User: A phenylalanine on one strand of the molybdopterin synthase sulfur carrier subunit marks the site for this 89-residue minibinder.

Target: MTSIPKPPQGQFRVLYFAGASSFTGKDEEAWPAPLHLSKLFAELESKYPGIQAKILDSCLVTLNLDYVDVPDAGDANGPVIQEADEVAIIPPVSSG

Starting binder: SLSLEERVKKAFAKAAIILRRLAKSEEHDSPVVVRRAFAEMRRILLAGGFEEVELEVNYEGLPYAKMVAKYREGGRVVTYELVEKLKRR

Structure prediction before any mutation:
Amino acid sequence: MTSIPKPPQGQFRVLYFAGASSFTGKDEEAWPAPLHLSKLFAELESKYPGIQAKILDSCLVTLNLDYVDVPDAGDANGPVIQEADEVAIIPPVSSG
Amino acid sequence: SLSLEERVKKAFAKAAIILRRLAKSEEHDSPVVVRRAFAEMRRILLAGGFEEVELEVNYEGLPYAKMVAKYREGGRVVTYELVEKLKRR
């Protein structure tokens, strides 16, 4: 399978940083639009089993360069990811 | 009124995207381009509440760019780190 981020015909892009990139094996990926932001993590888990517990529980998410809180899966509030949008999954490594 | 933790996370996320743009740029080996990207990242990270910022590029072996940002909370140092591979051969 090859990554085809261009052109995003009816699709949005997901950028995988750090451990998310290692887990998925990809730096970026095209996904079908539209998608409600609250459903993003479930869709990622479906395609990449285990990603929620390993990566998504502690990651930062941006939508078009803005930091966003991802709504709970049952929450109909929040933005819908549209065609040509960009979502970044940024699991920061932290230590104290 | 965001907490310190929320502010530093927001700043780190913005800086991470700048780092990815640099890493994907055909100009990632230009000292001027690197310095501009790093200056913007440093400004964002410090404004967000980080106290120490270390940014580097390494062109040997598997090339990478690295961001390390630290802040203090309750006498403890909290460190955020991100490494991006550079597309160079």

How do they meet?

Model: Every structure and effect here comes from prediction, with no binding measured. The binder's first helix lies across that residue, target Phe17, and nearby Leu60, Leu65 and Ile90. Its third strand pairs with the backbone of target Val93 and Ser95.

User: Binder Lys10 rests on target Tyr67, and binder Ile17 on target Thr62 and Leu65. Does Lys10→Arg with Ile17→Leu hurt or help binding?

Model: It helps, by prediction, and both edits enter the running best. Arg10 stays on Tyr67, while Leu17 keeps both contacts and adds target Phe17. Branching farther from the backbone may let leucine reach that ring, though neither edit is tried alone.

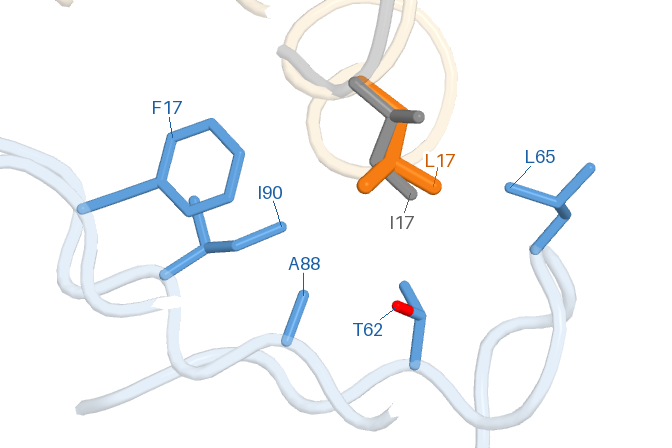
Binder Ile17→Leu, with the old side chain gray, the new one orange, and target Phe17, Thr62 and Leu65 blue. Here and below, any dashes link polar atoms that lie close in one sampled model; the text counts only contacts that most of the models share.

User: Binder Leu17 touches those three residues, and binder Glu81 pairs with target Val93. True or false: Leu17→Phe with Glu81→Ile would outperform the running best.

Model: False, it is predicted to underperform badly. No reliable binding arrangement emerges. The ring may crowd a space that suits leucine, but the strand edit could also contribute.

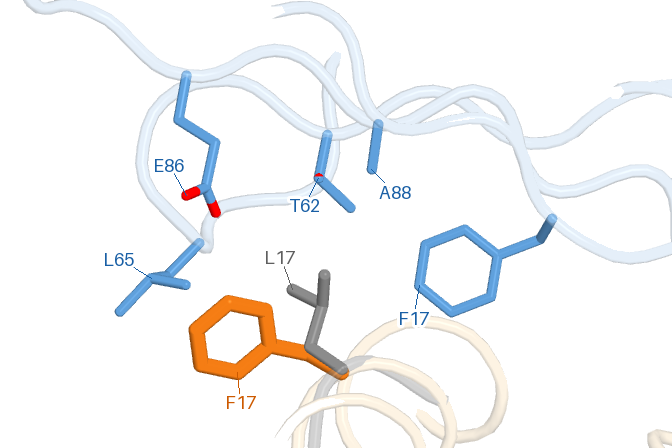
Binder Leu17→Phe, overlaid on the earlier pose, near target Phe17, Thr62 and Leu65.

User: Binder Ala16 sits against target Phe17 and Ile90, while binder Val78 grazes target Ser95 and Gly96. In what direction, if any, would Ala16→Gln with Val78→Ala move binding?

Model: Sharply downward, in the prediction. The binder's placement becomes uncertain. Glutamine plausibly puts too much bulk and polarity into a tight, greasy spot, and alanine may also weaken the strand.

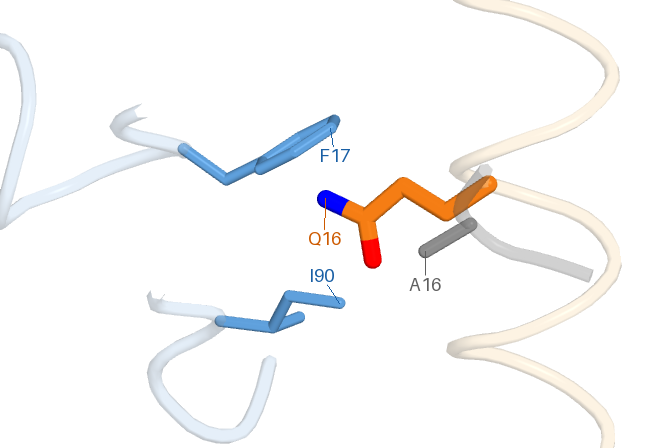
Binder Ala16→Gln beside target Phe17 and Ile90.

User: Binder Arg10 lies on target Tyr67. Binder Arg20 covers target Phe17 and hydrogen-bonds to the backbone of Tyr16 and Asp27. Does Arg10→Phe with Arg20→Ile hurt or help?

Model: It hurts predicted binding greatly, leaving no dependable complex to inspect. Isoleucine's side chain cannot donate those hydrogen bonds, which may be part of the cost.

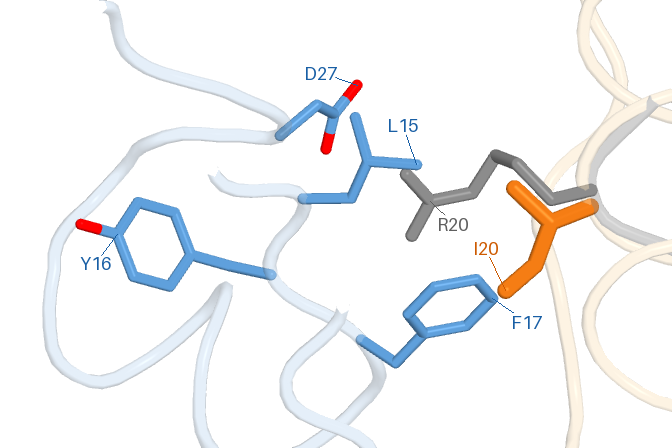
Binder Arg20→Ile, overlaid on the earlier pose, near target Tyr16, Phe17 and Asp27.

User: Binder Ala13 touches target Leu60, and binder Glu84 touches target Phe17. True or false: Ala13→Ile with Glu84→Leu would beat the running best.

Model: False, it is expected to fall far short. The model cannot place this variant with confidence. A branched side chain at 13 might hold the helix off the target, although the two edits cannot be separated.

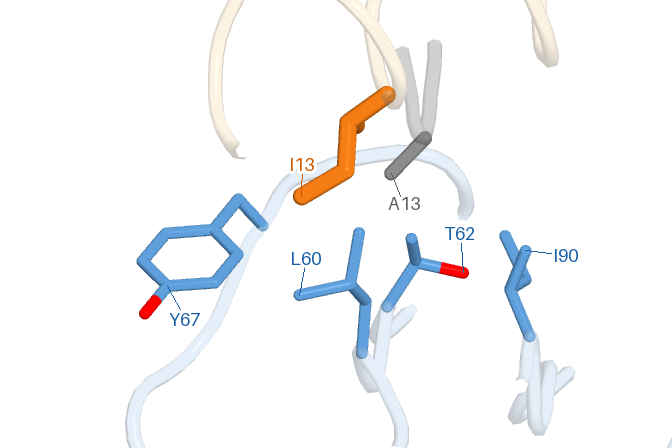
Binder Ala13→Ile among target Leu60, Thr62, Tyr67 and Ile90.

User: Binder Arg10 meets target Tyr67, and binder Phe12 meets target Pro92. Which way, if any, would Arg10→Met with Phe12→Met move binding?

Model: Far downward, as computed. Met10 only brushes Tyr67, and Met12 finds no lasting partner. Binder Thr79, Tyr80 and Glu81 also lose their hold on target Val93 through Ser95, suggesting that the ring against proline helps position the target's tail for pairing.

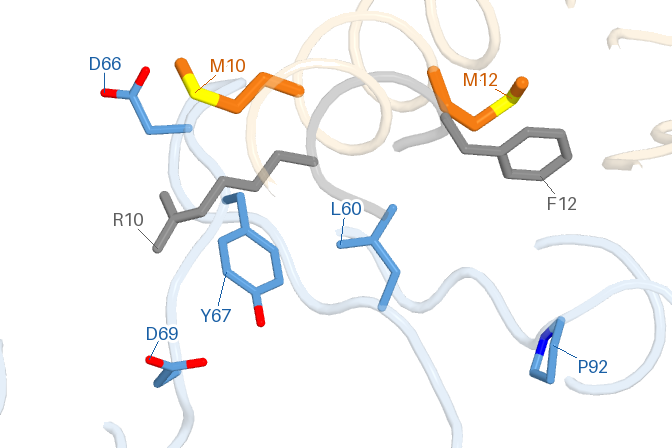
Binder Arg10→Met and Phe12→Met near target Leu60, Tyr67 and Pro92.

User: Binder Lys9 leans on target Leu60, and binder Arg21 skims target Leu65. Does Lys9→Arg with Arg21→Phe hurt or help?

Model: It hurts modelled binding severely. Arg9 keeps Leu60, Phe21 meets target Thr2, and binder Glu6 ends up near target Asp69. Repulsion between those acids may contribute, as may losing the charge at 21.

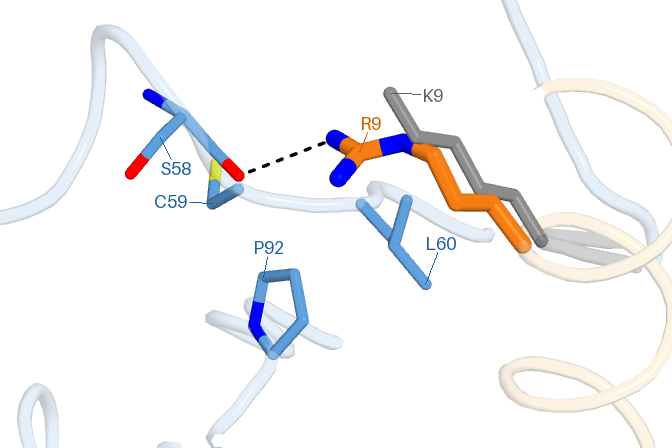
Binder Lys9→Arg near target Ser58, Cys59 and Leu60.

User: With binder Lys9 on target Leu60 and binder Glu84 on target Phe17, true or false: Lys9→Leu with Glu84→Thr would outperform the running best.

Model: False, its predicted binding is much poorer. Leu9 still touches Leu60, but Thr84 loses steady contact. Binder Arg20 gains target Leu15 while losing both backbone hydrogen bonds, and binder Lys24 loses its salt bridge to target Asp27. Those polar losses are a likely cause.

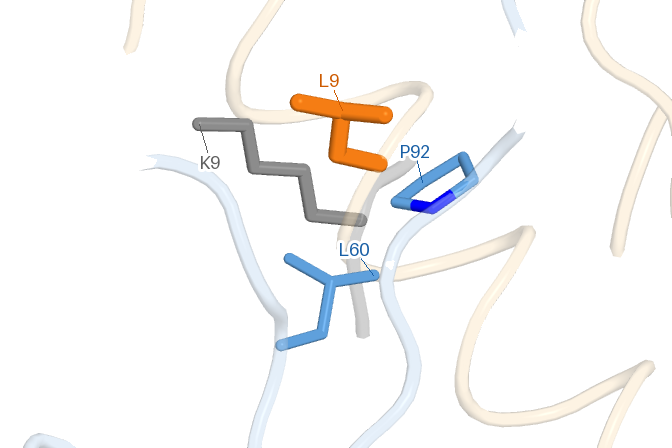
Binder Lys9→Leu beside target Leu60 and Pro92.

User: Binder Arg10 contacts target Tyr67, and binder Arg20 contacts target Tyr16, Phe17 and Asp27. Where, if anywhere, would Arg10→Gly with Arg20→Val move binding?

Model: Steeply downward, the model predicts. Gly10 hardly reaches Tyr67, though binder Ala13 now does. Val20 keeps only target Phe17, which binder Glu84 leaves. The missing hydrogen bonds probably matter, and both new residues favor a helix less than arginine does.

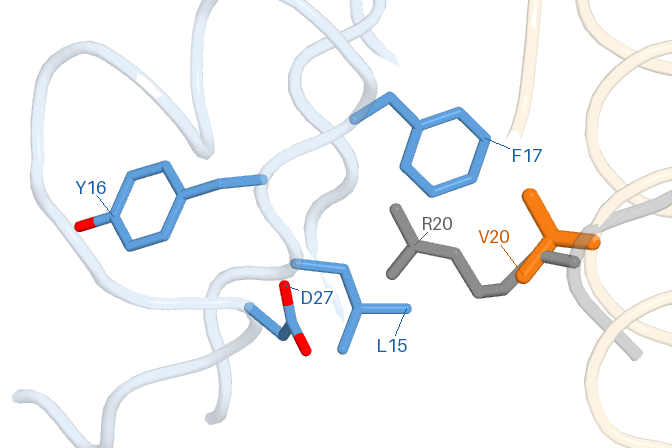
Binder Arg20→Val near target Tyr16, Phe17 and Asp27.

User: Binder Lys9 touches target Leu60, and binder Ala16 touches target Phe17 and Ile90. Does Lys9→Ala with Ala16→Leu hurt or help?

Model: It hurts, by a wide predicted margin. Both positions keep their partners, but binder Ala13 comes off target Leu60 and binder Glu84 off target Phe17. Leucine may act as a wedge, consistent with the glutamine variant at 16.

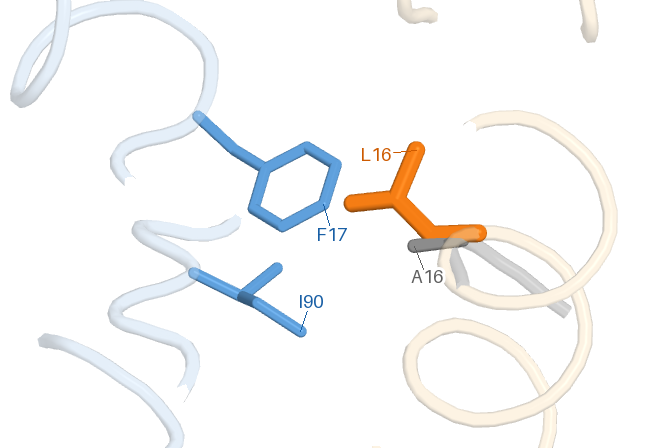
Binder Ala16→Leu beside target Phe17 and Ile90.

User: Binder Phe12 rests on target Pro92, and binder Leu82 on target Phe17. True or false: Phe12→Tyr with Leu82→Glu would bind better than the running best.

Model: False, it is computed to bind far worse. Tyr12 merely grazes target Ile90, Pro92 and Val93, as Glu82 does target Phe17 and Ala18. Binder Ala16 loses target Ile90, and binder Glu84 loses target Phe17. An added hydroxyl and charge probably suit this nonpolar surface poorly.

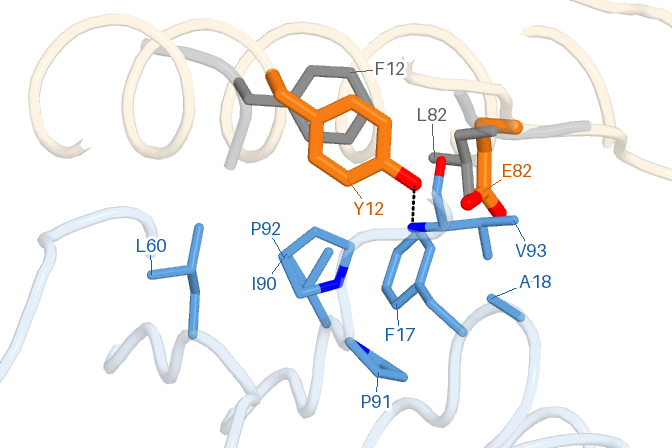
Binder Phe12→Tyr and Leu82→Glu near target Phe17, Ala18, Ile90 and Pro92.

User: Binder Arg10 sits on target Tyr67, and binder Ala13 on target Leu60. In what direction, if any, would Arg10→Lys with Ala13→Ile move binding?

Model: Strongly downward, by prediction. Ile13 reaches target Leu60, Thr62, Tyr67 and Ile90, and binder Thr79 gains a backbone bond to target Ser94. Yet Lys10 scarcely meets Tyr67, and binder Leu17 loses target Thr62. Both variants with Ile13 fare badly, so its bulk may displace its neighbors despite the added contacts.

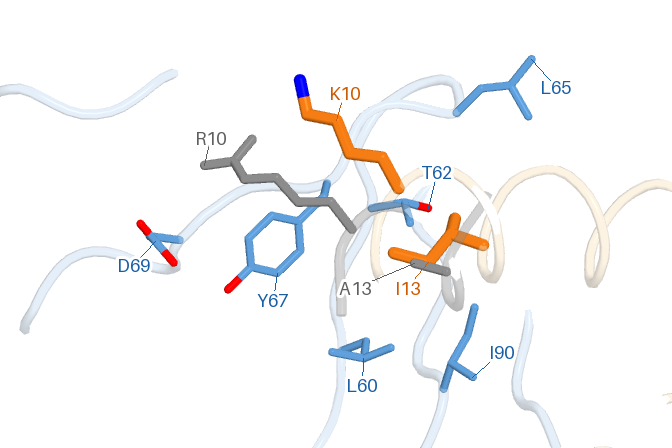
Binder Ala13→Ile and Arg10→Lys among target Leu60, Thr62, Tyr67 and Ile90.

User: Binder Lys14, on the helix, and His28, in a loop, make no consistent target contact. Does Lys14→Arg with His28→Tyr hurt or help?

Model: It helps predicted binding, and both edits join the running best. Arg14 lightly touches target Leu65, Tyr28 has no regular target partner, and binder Lys9 gains target Tyr67. These small changes do not clearly explain the gain.

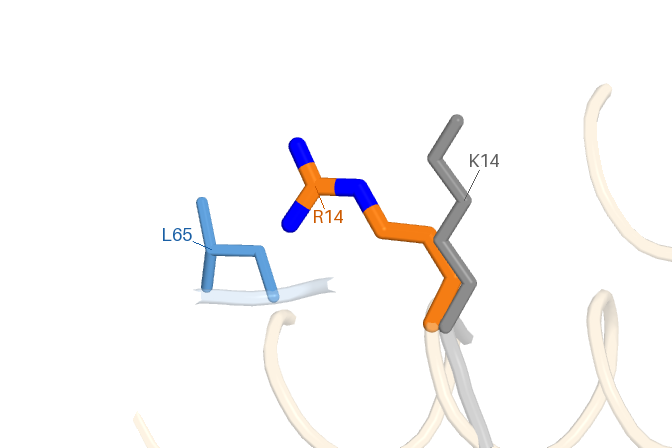
Binder Lys14→Arg beside target Leu65.

User: Binder Phe12 now touches target Leu60 and Pro92, and binder Lys24 forms a salt bridge with target Asp27. True or false: Phe12→Leu with Lys24→Asn would outperform the running best.

Model: False, it is expected to underperform heavily. Leu12 keeps only Leu60, the salt bridge disappears, and binder Thr79 loses its backbone bond to target Ser95. Asparagine is shorter and uncharged, and removing the ring may again loosen the target's tail.

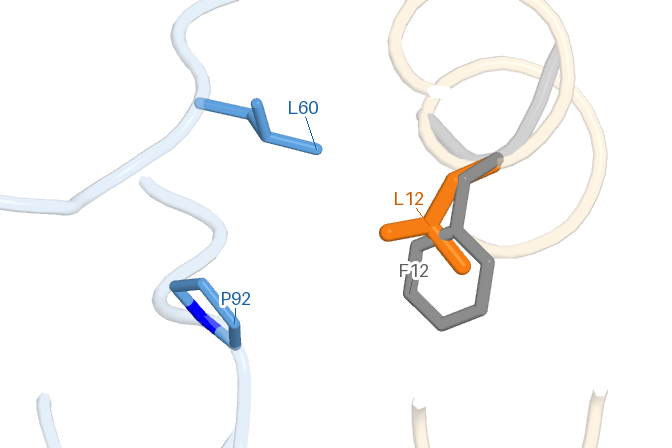
Binder Phe12→Leu near target Leu60 and Pro92.

User: Binder Arg20 lies on target Phe17 and bonds to the backbone of Tyr16 and Asp27, while binder Ser30, in a loop, has no stable contact. Which way, if any, would Arg20→Trp with Ser30→Asn move binding?

Model: Upward, as modelled, and both edits carry forward. Trp20 spreads over target Leu15, Phe17 and Asp27 and keeps the Tyr16 hydrogen bond. Binder Glu84 gains a bond to the backbone of target Ala18, while Asn30 makes no steady contact. Tryptophan's broad ring with a hydrogen-bond donor is the likelier explanation, though no variant isolates it.

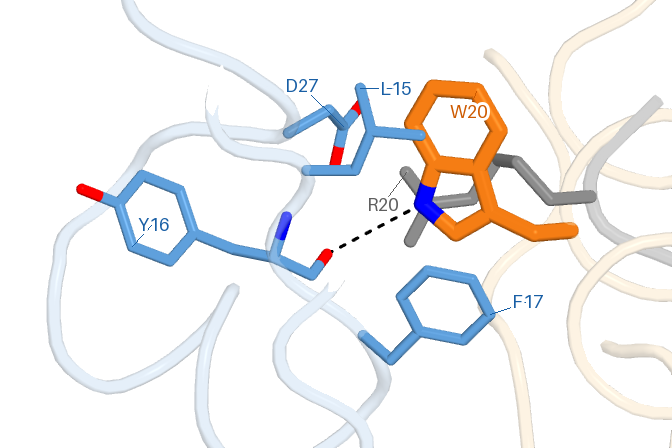
Binder Arg20→Trp among target Leu15, Tyr16, Phe17 and Asp27.

User: Binder Arg10 touches target Tyr67, and binder Phe12 spans target Leu60 and Pro92. Does Arg10→Trp with Phe12→Val hurt or help?

Model: It hurts computed binding greatly. Trp10 adds target Asp66 and binder Leu82 reaches target Pro92, but Val12 loses that proline and binder Ala13 loses target Leu60. Valine is probably too short to fill the ring's place.

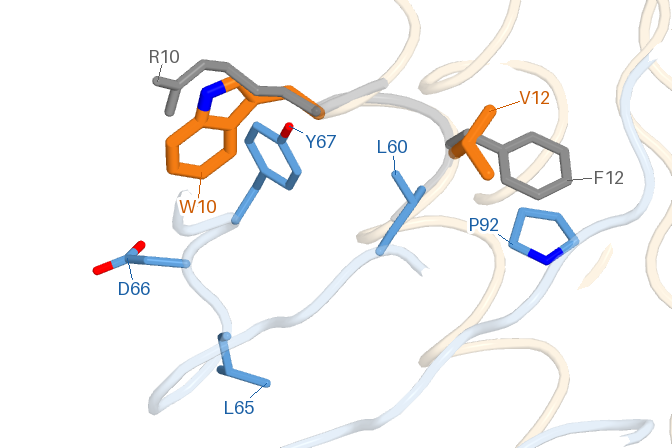
Binder Phe12→Val and Arg10→Trp near target Leu60, Asp66, Tyr67 and Pro92.

User: Which design is best overall?

Model: The one carrying Lys10→Arg, Lys14→Arg, Ile17→Leu, Arg20→Trp, His28→Tyr and Ser30→Asn. It is predicted to bind far better than the start, with a confidently modelled interface.

Its sequence: SLSLEERVKRAFARAALILWRLAKSEEYDNPVVVRRAFAEMRRILLAGGFEEVELEVNYEGLPYAKMVAKYREGGRVVTYELVEKLKRR

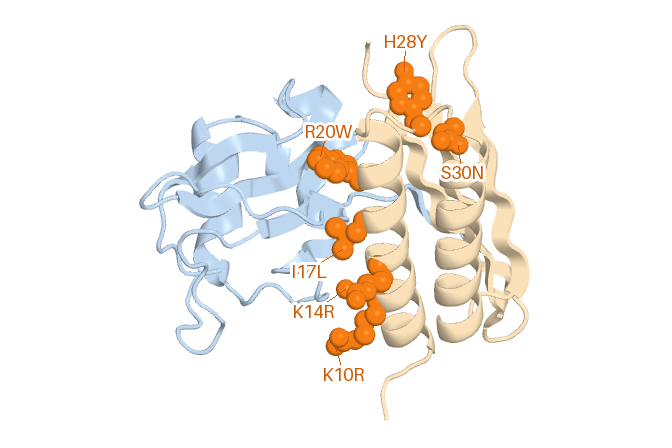
The final complex, with the target pale blue, the binder pale orange and the changed side chains as orange spheres.

User: What does this target want from a binder?

Model: The predictions favor a helix that covers target Phe17 with binder Ala16, Leu17 and Trp20, the tryptophan also bonding to the target's backbone. They favor small side chains at binder positions 13 and 16, and phenylalanine at 12 against target Leu60 and Pro92.

Long, positive side chains suit the rim: binder Lys9 and Arg10 lie on target Tyr67, binder Arg14 bonds to the backbone of target Leu65, and binder Arg21 and Lys24 form salt bridges with target Glu86 and Asp27, respectively. On the strand, binder Thr79 and Glu81 pair with the target's tail, nonpolar Leu82 meets target Ala18 and Ile90, and Glu84 meets target Phe17 and Ala18.

Because the edits come in pairs, individual preferences remain inferences. The predictions disfavor bulk at binder positions 13 and 16, a ring at 17, valine or isoleucine at 20, a charge at 82, and giving up Arg10, Phe12, Glu84 or the rim's positive charges.